# Mutating a nanobody against TrbM

The target is the bacterial conjugal transfer protein TrbM: MKNTVITAVLLCAFAAGTAHAEEKADPNDPCVMVLCLAGKLDGSSPVECDPMYKSFMSIRKKNKHGFLPNHTADARKKKLNECPAADAGTVNKIISSFGRLKSF

The starting nanobody, numbered sequentially along its chain: QVQLQESGGGLVQAGGSLRLSCAASGSVRNRAIGGWYRQAPGKQRELLASILGPRFTIYADSVKDRFTISRDNAKNTVYLQINSLKPEDTAVYYCNSLQDESPGTARFYWGQGTQVTVSS

In silico complex, binder last:
């Protein structure tokens, strides 16, 4: 009854271990994006990577005349390079293969 | 759901090596993606290495010559071999795994961490 405080304490106490035990993956995380796309180059496309493929493909540049492949590749390369662990060679291979695509 | 447990940390002298293990249990639907991170006191958590599939890996530049990530799918375990340890490698080491809980919704599961302490 006045254990409402205990309930609130239990909510706070539960948060200590489990609050960071799981979290929704950010499809825009550049390091996960690099990992997923590099794996795709190597023929490995686990379903967990689908949001990251979609996020990468959603990076598009266009003007009044349509899709701009080279500007798109530049924007995608810039995104992947936000990952400190991204090797430049790996990023270049990803962009060479996928950077100008409208879809997979 | 998925539970991860790190082990293999401890106190080691500079120049030494440790093998960290990240064992997965529970409802592990696939073991395609795992990663190792560390966090030193007062610092941000940093990615050290990730593995996708049987052998595709990325590494932070700071550790790529000394650390090796690998996996044993039969044991649902991802490893981090950490060699030539330096006092600046002292941190809590965490592993994670990316799992798809439902179509289009992926979650990272994290371990509780294992302490690595490197003395000079």
């Amino acid at each position: 009854m006045k254990n409402t405080v205990i309930t609130a304490v239990l909510l706070c106490a539960f948060a200590a271990g489990t609050a960071h035990a799981e979290e929704k993956a950010d499809p825009n995380d550049p390091c996960v994006m690099v990992l997923c796309l590099a794996g795709k180059l190597d023929g490995s496309s686990p379903v967990e990577c689908d949001p990251m493929y979609k996020s990468f493909m959603s990076i598009r540049k266009k003007n009044k005349h349509g899709f701009l492949p080279n500007h798109t590749a530049d924007a995608r390369k810039k995104k992947l390079n936000e990952c400190p662990a991204a090797d430049a060679g790996t990023v270049n291979k990803i962009i060479s293969s996928f950077g100008r695509l409208k879809s997979f | 759901q998925v539970q991860l447990q790190e082990s293999g940390g401890g106190l080691v002298q500079a120049g030494g090596s440790l093998r960290l293990s990240c064992a997965a249990s529970g409802s592990v639907r696939n073991r395609a993606i795992g990663g190792w991170y560390r966090q030193a006191p007062g610092k941000q958590r940093e990615l050290l290495a990730s593995i996708l599939g049987p052998r595709f890996t990325i590494y932070a530049d700071s550790v790529k010559d000394r650390f090796t990530i690998s996996r044993d799918n039969a044991k649902n375990t991802v490893y981090l071999q950490i060699n030539s340890l330096k006092p600046e490698d002292t941190a809590v080491y965490y592993c994670n795994s990316l799992q798809d809980e439902s179509p289009g919704t992926a979650r990272f599961y994290w371990g509780q961490g294992t302490q690595v302490t490197v003395s000079s």

All structures and binding changes here are computed rather than measured, reflecting how a structure prediction model rates each variant's interface.

## I to G at position 33, L to I at position 52

What happens when CDR1 loses a side chain and a CDR2 leucine becomes its isomer?

Prediction: The design is expected to bind worse than the start, which remains the running best. Binder I33 and L52 both rest against target L35, and L52 also reaches target P46. The mutant cannot be placed reliably, so lost hydrophobic packing is only a plausible explanation.

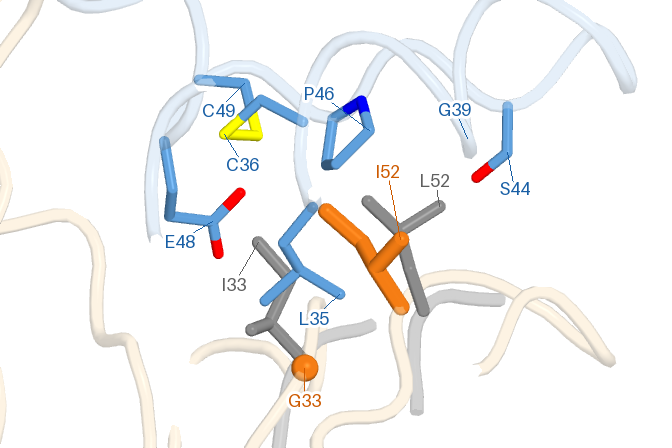
I to G at position 33 and L to I at position 52 near target L35 and P46, with old side chains gray, new ones orange and target residues blue. The close-ups each come from a single predicted structure, whose polar contacts are dashed; a bond that most other predictions lack is treated as absent in the text.

## A to V at position 106, F to A at position 108

What if one CDR3 side chain grows while another shrinks?

Prediction: This pair is predicted to bind better and becomes the running best. Binder V106 keeps the backbone hydrogen bond to target A25 and adds packing against A25, E48 and P51. Binder A108 gives up the ring's contacts with target A25 and V32 but keeps its backbone bond to E23. The new packing may outweigh the loss, though neither mutation is tested alone.

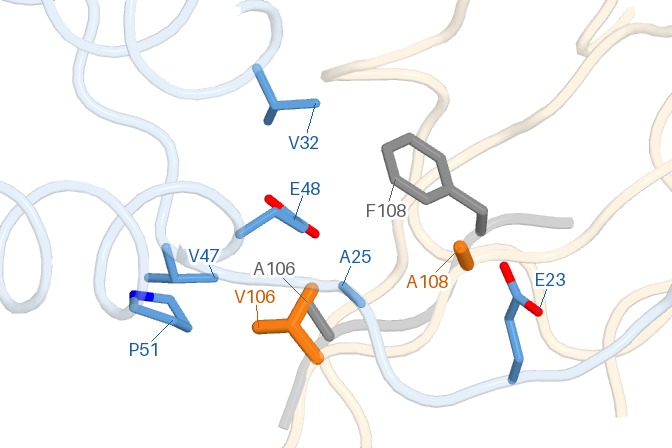
A to V at position 106 and F to A at position 108, among target A25, V32, E48 and P51.

## L to V at position 52

How does a shorter hydrophobic residue fare in CDR2?

Prediction: Modelled binding is worse, so leucine stays. Valine still meets target L35 and P46 but no longer reaches C36. Binder I33 gains a contact with target L35, apparently too little to compensate.

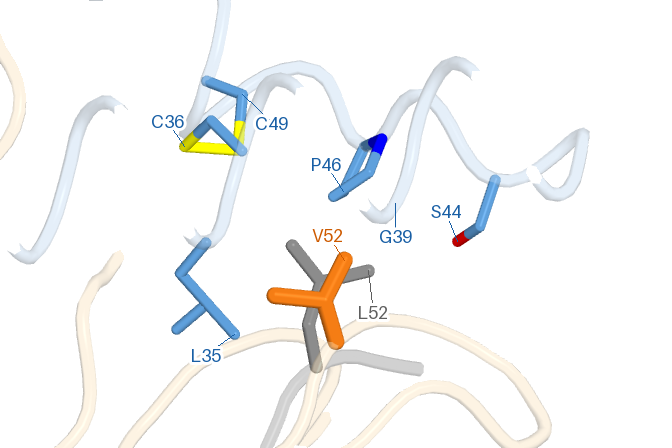
L to V at position 52, beside target L35, C36 and P46.

## R to I at position 107

What comes of trading a positive charge in CDR3 for a branched hydrocarbon?

Prediction: The design is predicted to bind better, and I107 joins the running best. Arginine lies against target E22 and E23, forming a salt bridge with E22. Isoleucine gives up that bridge and sits against target E23 and K24. A more compact side chain may suit this strand better, despite the neighboring acids.

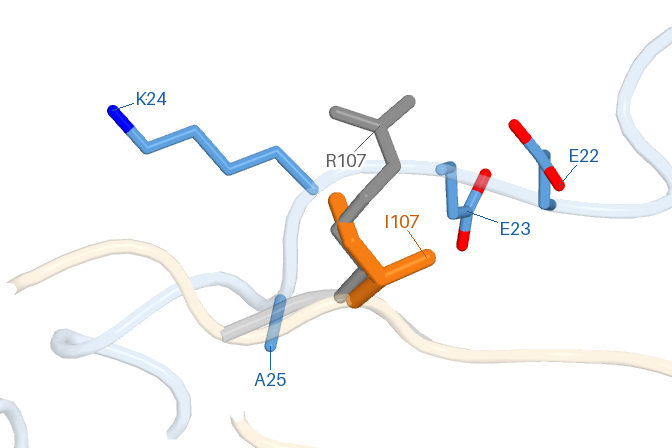
R to I at position 107, along target E22, E23 and K24.

## Y to W at position 59, Y to H at position 109

What if tyrosines in CDR2 and CDR3 become different aromatic residues?

Prediction: Binding is expected to worsen, and both tyrosines stay. Binder Y59 only grazes target A85, whereas W59 meets target A38 and T90. Binder H109 adds a hydrogen bond to target E22. However, the nanobody shifts, gaining some contacts while losing those from its F56, I58 and D100 to target A38, L35 and E48, the last a hydrogen bond. The shift may cost more than it returns.

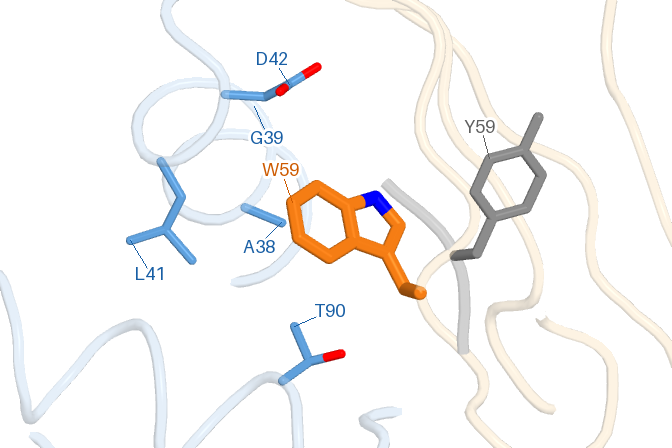
Y to W at position 59 near target A38 and T90, with the old binder laid onto the new pose.

## S to E at position 50, L to P at position 52

How does CDR2 respond to an acid and a proline?

Prediction: The design is predicted to bind far worse and is set aside. In the running best, binder S50 brushes target L35, while binder L52 covers target L35, C36 and P46. No dependable pose emerges for the mutant. A charge beside this hydrophobic patch, a proline distorting the loop, or both could be responsible.

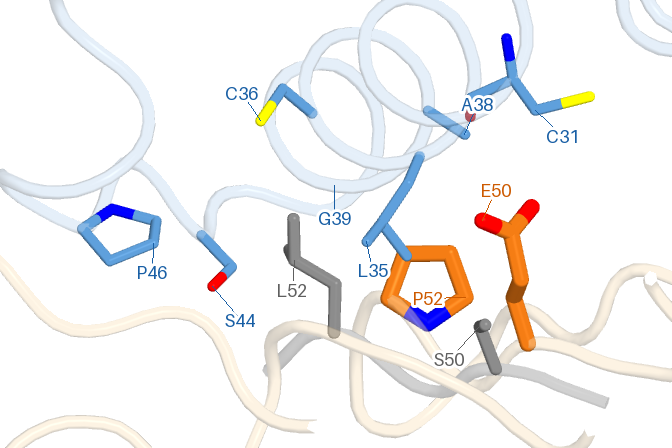
S to E at position 50 and L to P at position 52, near target L35, C36 and P46.

## I to E at position 107, Y to L at position 109

What if CDR3 gains a negative charge and loses a ring?

Prediction: Computed binding is worse, so neither mutation is kept. Binder E107 hydrogen-bonds to the backbone of target K24 but leaves E23, while binder L109 still meets target E22. Elsewhere, binder Q1 and D100 lose hydrogen bonds, and binder L98 loses its packing against target A25. These scattered losses may explain the decline.

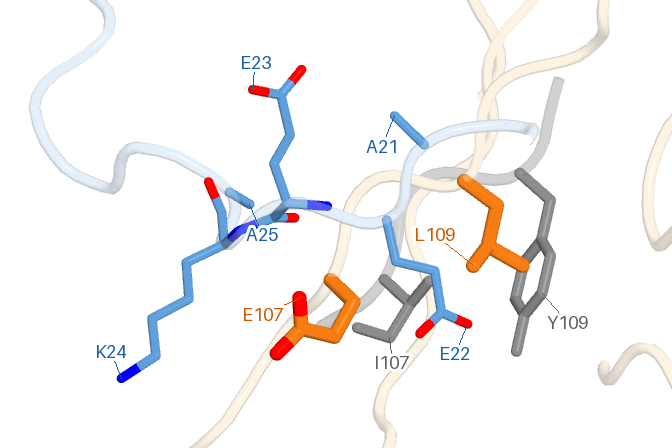
I to E at position 107 and Y to L at position 109, along target E22 to K24.

## D to K at position 100, I to P at position 107

What do a charge reversal and a proline do in CDR3?

Prediction: Far worse binding is predicted, leaving the running best unchanged. Binder K100 keeps aspartate's contacts with target V47 and E48. Binder P107 meets target E22 instead of E23 and K24, and hydrogen bonds vanish between binder W110 and target A21, and binder Q1 and target E22. Proline may disturb the strand pairing, though lysine could contribute.

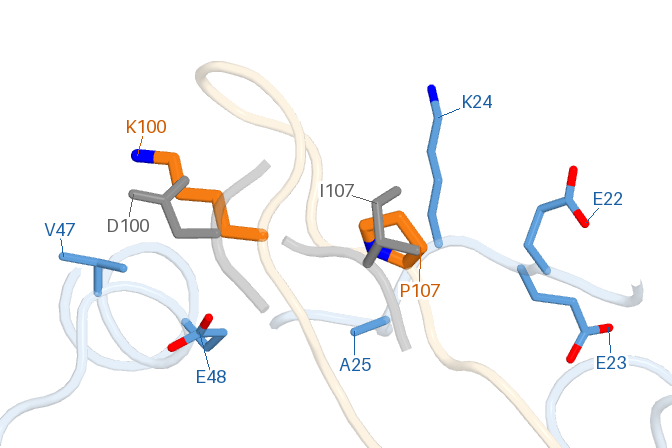
D to K at position 100 and I to P at position 107, near target E22, K24, V47 and E48.

## L to D at position 98

What happens when a CDR3 leucine becomes an acid of similar shape?

Prediction: This design is predicted to bind worse, so L98 stays. Leucine nestles against target A25, whereas aspartate only skims A25, E48 and M52. Binder Q1 and L52 also lose contacts. A carboxylate is probably a poor match for nonpolar neighbors and another acid.

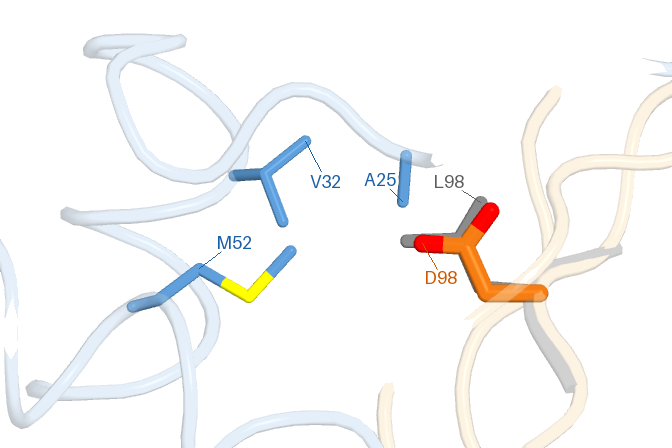
L to D at position 98, near target A25, V32 and M52.

## I to V at position 51, D to M at position 100

What follows from trimming a CDR2 residue and removing a CDR3 charge?

Prediction: Modelled binding is about the same, and the running best stands. Binder position 51 stays at the fringe of target L35. Binder M100 preserves the packing against target V47 and E48 and the backbone hydrogen bond to E48, suggesting that these contacts do not require aspartate.

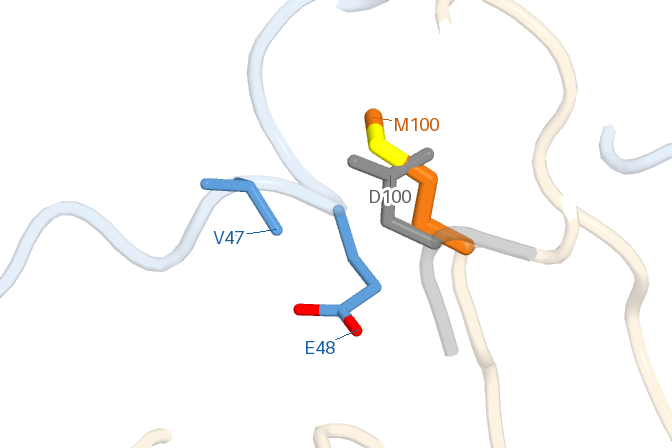
D to M at position 100, beside target V47 and E48.

## L to V at position 52, F to T at position 56

What if two CDR2 side chains shrink, one gaining a hydroxyl?

Prediction: The pair is predicted to bind far better and becomes the running best. Binder V52 holds target L35 and P46 but releases C36. Binder T56 loses phenylalanine's contact with target L35, keeps A38 and G39, and adds a hydrogen bond to D42. Since V52 alone fares worse in an earlier background, the gain plausibly comes from threonine's small, polar side chain or from the combination.

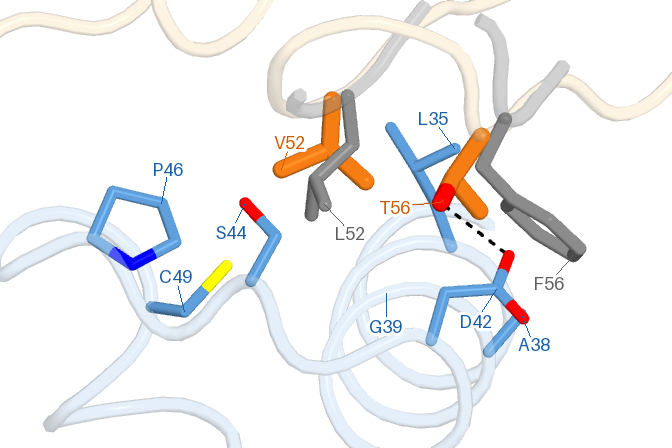
L to V at position 52 and F to T at position 56, near target L35, A38, D42 and P46.

## Y to E at position 59

Does swapping a CDR2 ring for an acid matter?

Prediction: Expected binding hardly changes, and Y59 is retained. Both side chains only graze target A85, so this position probably contributes little in this pose.

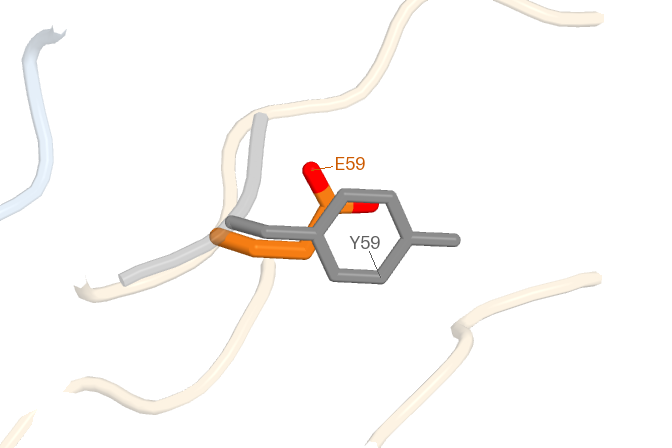
Y to E at position 59, with no target residue close enough to draw.

## I to N at position 107

How does a small polar side chain fare at this CDR3 site?

Prediction: The design is predicted to bind about as well, and I107 stays. Asparagine trades packing against target E23 and K24 for glancing contact along E22 to A25. The earlier gain here may therefore owe more to removing arginine than to isoleucine's packing.

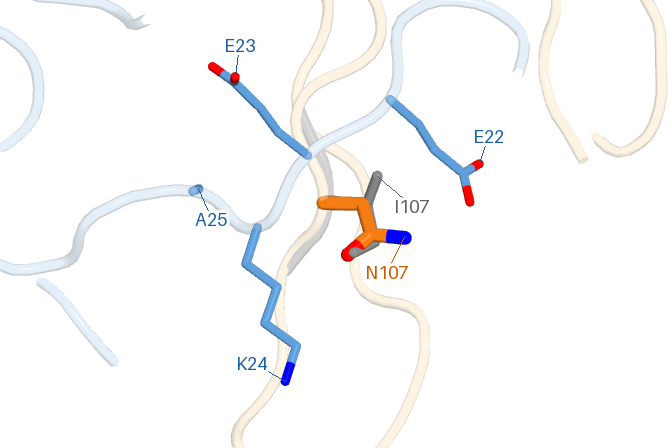
I to N at position 107, along target E22 to A25.

## V to T at position 52, G to A at position 53

What if neighboring CDR2 residues acquire a hydroxyl and a methyl group?

Prediction: Worse binding is predicted, and both mutations are dropped. Binder A53 gains a backbone hydrogen bond with target S44, but binder T52 loses target P46, keeping only L35. In CDR1, A32 and I33 lose their packing against target P46 and C49. Looser hydrophobic packing may outweigh the new bond.

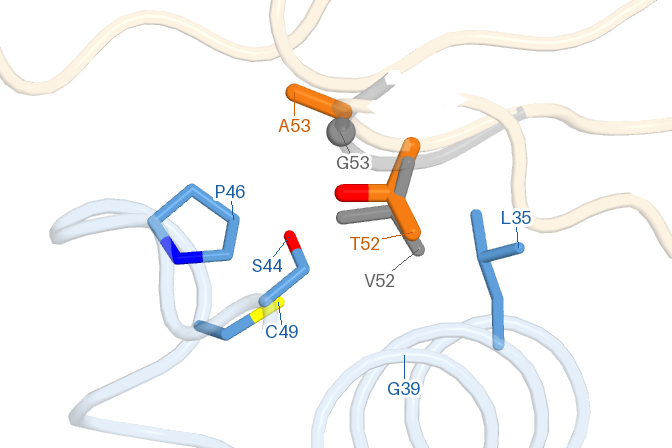
V to T at position 52 and G to A at position 53, near target L35, S44 and P46.

## P to A at position 54, Y to V at position 109

What comes of replacing a CDR2 proline and a CDR3 tyrosine with smaller residues?

Prediction: Computed binding stays roughly level, and neither is adopted. Binder position 54 loses a faint contact with target S44, and V109 only brushes target E22, where tyrosine packs. Binder I58 and Q112 gain contacts with target C31 and H20, perhaps offsetting this and a lost hydrogen bond at binder D100.

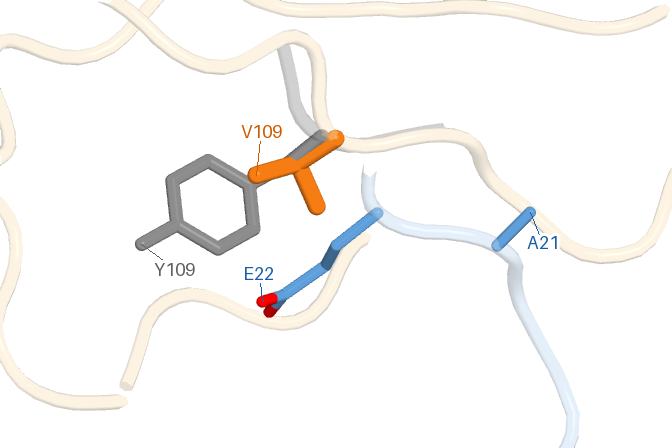
Y to V at position 109, beside target A21 and E22.

## V to L at position 52, I to E at position 107

What if leucine returns to CDR2 while CDR3 takes an acid?

Prediction: Little change in binding is expected, so the running best holds. Binder L52 adds target C36 and S44 to its contacts, and binder E107 meets target E22 and K24 rather than E23 and K24. Meanwhile, binder I33 loses target C49, and binder W110 loses its backbone bond to target A21. Gains and losses may cancel.

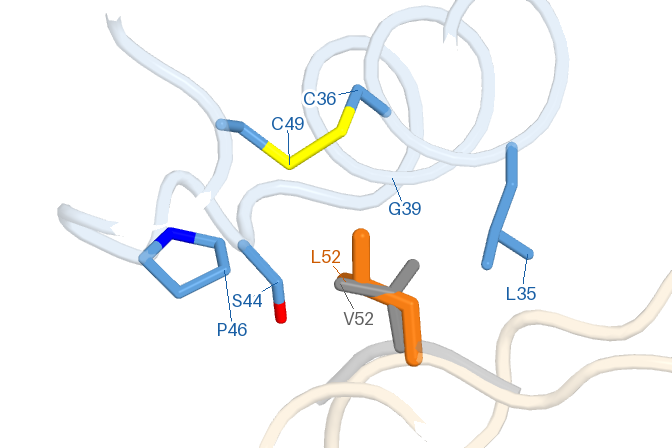
V to L at position 52, among target L35, C36, S44 and P46.

## T to L at position 56, L to R at position 98

How do a hydrophobic residue in CDR2 and a positive charge in CDR3 fare together?

Prediction: This design is predicted to bind far worse and is discarded. Its pose is too uncertain to read contacts from. Leucine cannot reproduce threonine's side-chain hydrogen bond to target D42, and arginine puts a long, charged group where binder L98 meets target A25. Either could matter.

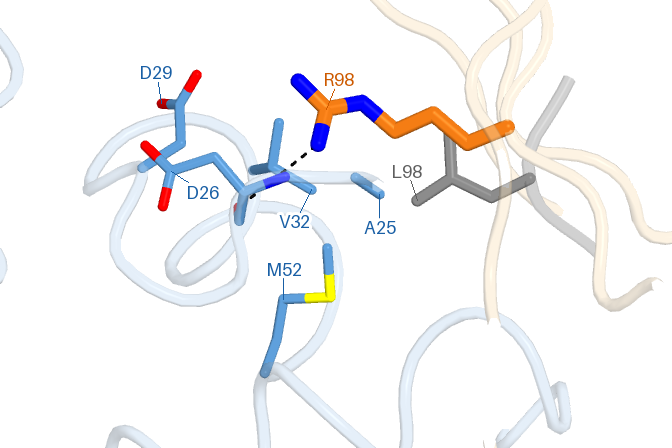
L to R at position 98, near target A25, D29, V32 and M52.

## I to V at position 107

Does one carbon fewer make a difference at this CDR3 site?

Prediction: Modelled binding is essentially unchanged, and I107 remains. Valine only skims target E22 to A25, again suggesting that isoleucine's closer packing against E23 and K24 is dispensable.

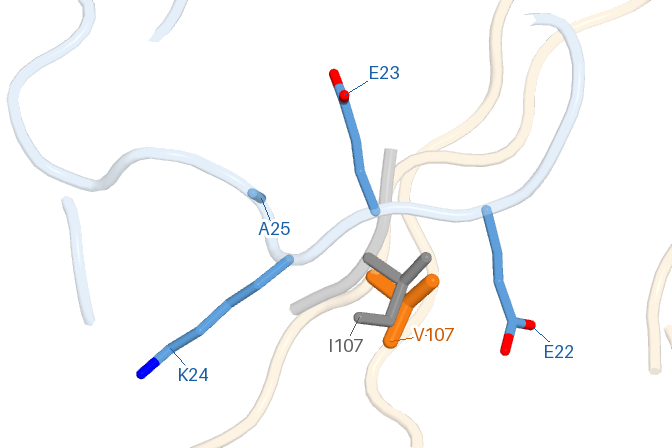
I to V at position 107, along target E22 to A25.

## The overall best design

The best design carries L to V at position 52, F to T at position 56, A to V at position 106, R to I at position 107 and F to A at position 108. It is predicted to bind far better than the start, with a confidently modelled interface.

Its sequence: QVQLQESGGGLVQAGGSLRLSCAASGSVRNRAIGGWYRQAPGKQRELLASIVGPRTTIYADSVKDRFTISRDNAKNTVYLQINSLKPEDTAVYYCNSLQDESPGTVIAYWGQGTQVTVSS

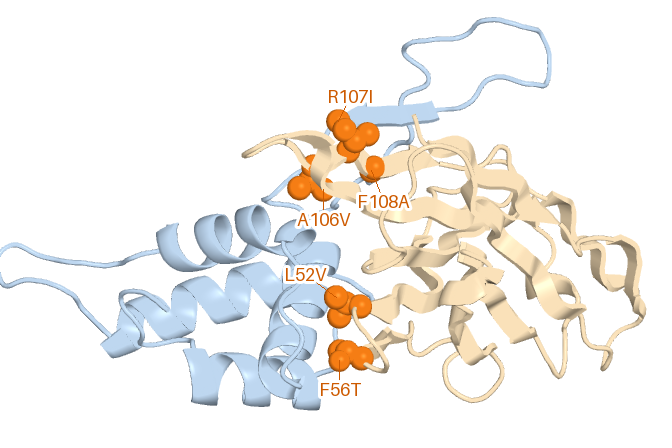
The final complex, with TrbM pale blue, the nanobody pale orange and side chains that differ from the start as orange spheres.

## What TrbM wants from a binder

The predictions favor backbone pairing with the target's strand, joining binder V106, A108 and W110 to target A25, E23 and A21. Valine at 106 with alanine at 108 is the preferred combination tested. Position 107 accepts isoleucine, valine or asparagine, while arginine fares worse despite its salt bridge. Binder L98 supplies a nonpolar contact with target A25, and position 100 meets target V47 and E48 with either aspartate or methionine.

In CDR2, the predictions favor a hydrophobic residue at 52 against target L35 and P46, together with a small hydrogen-bonding threonine at 56 facing target A38, G39 and D42.

Designs with a charge at binder position 50 or 98, proline at 52 or 107, threonine at 52, glycine at 33 or tryptophan at 59 are all predicted to bind worse. These are sensible choices to avoid, although only aspartate at 98 is tested alone.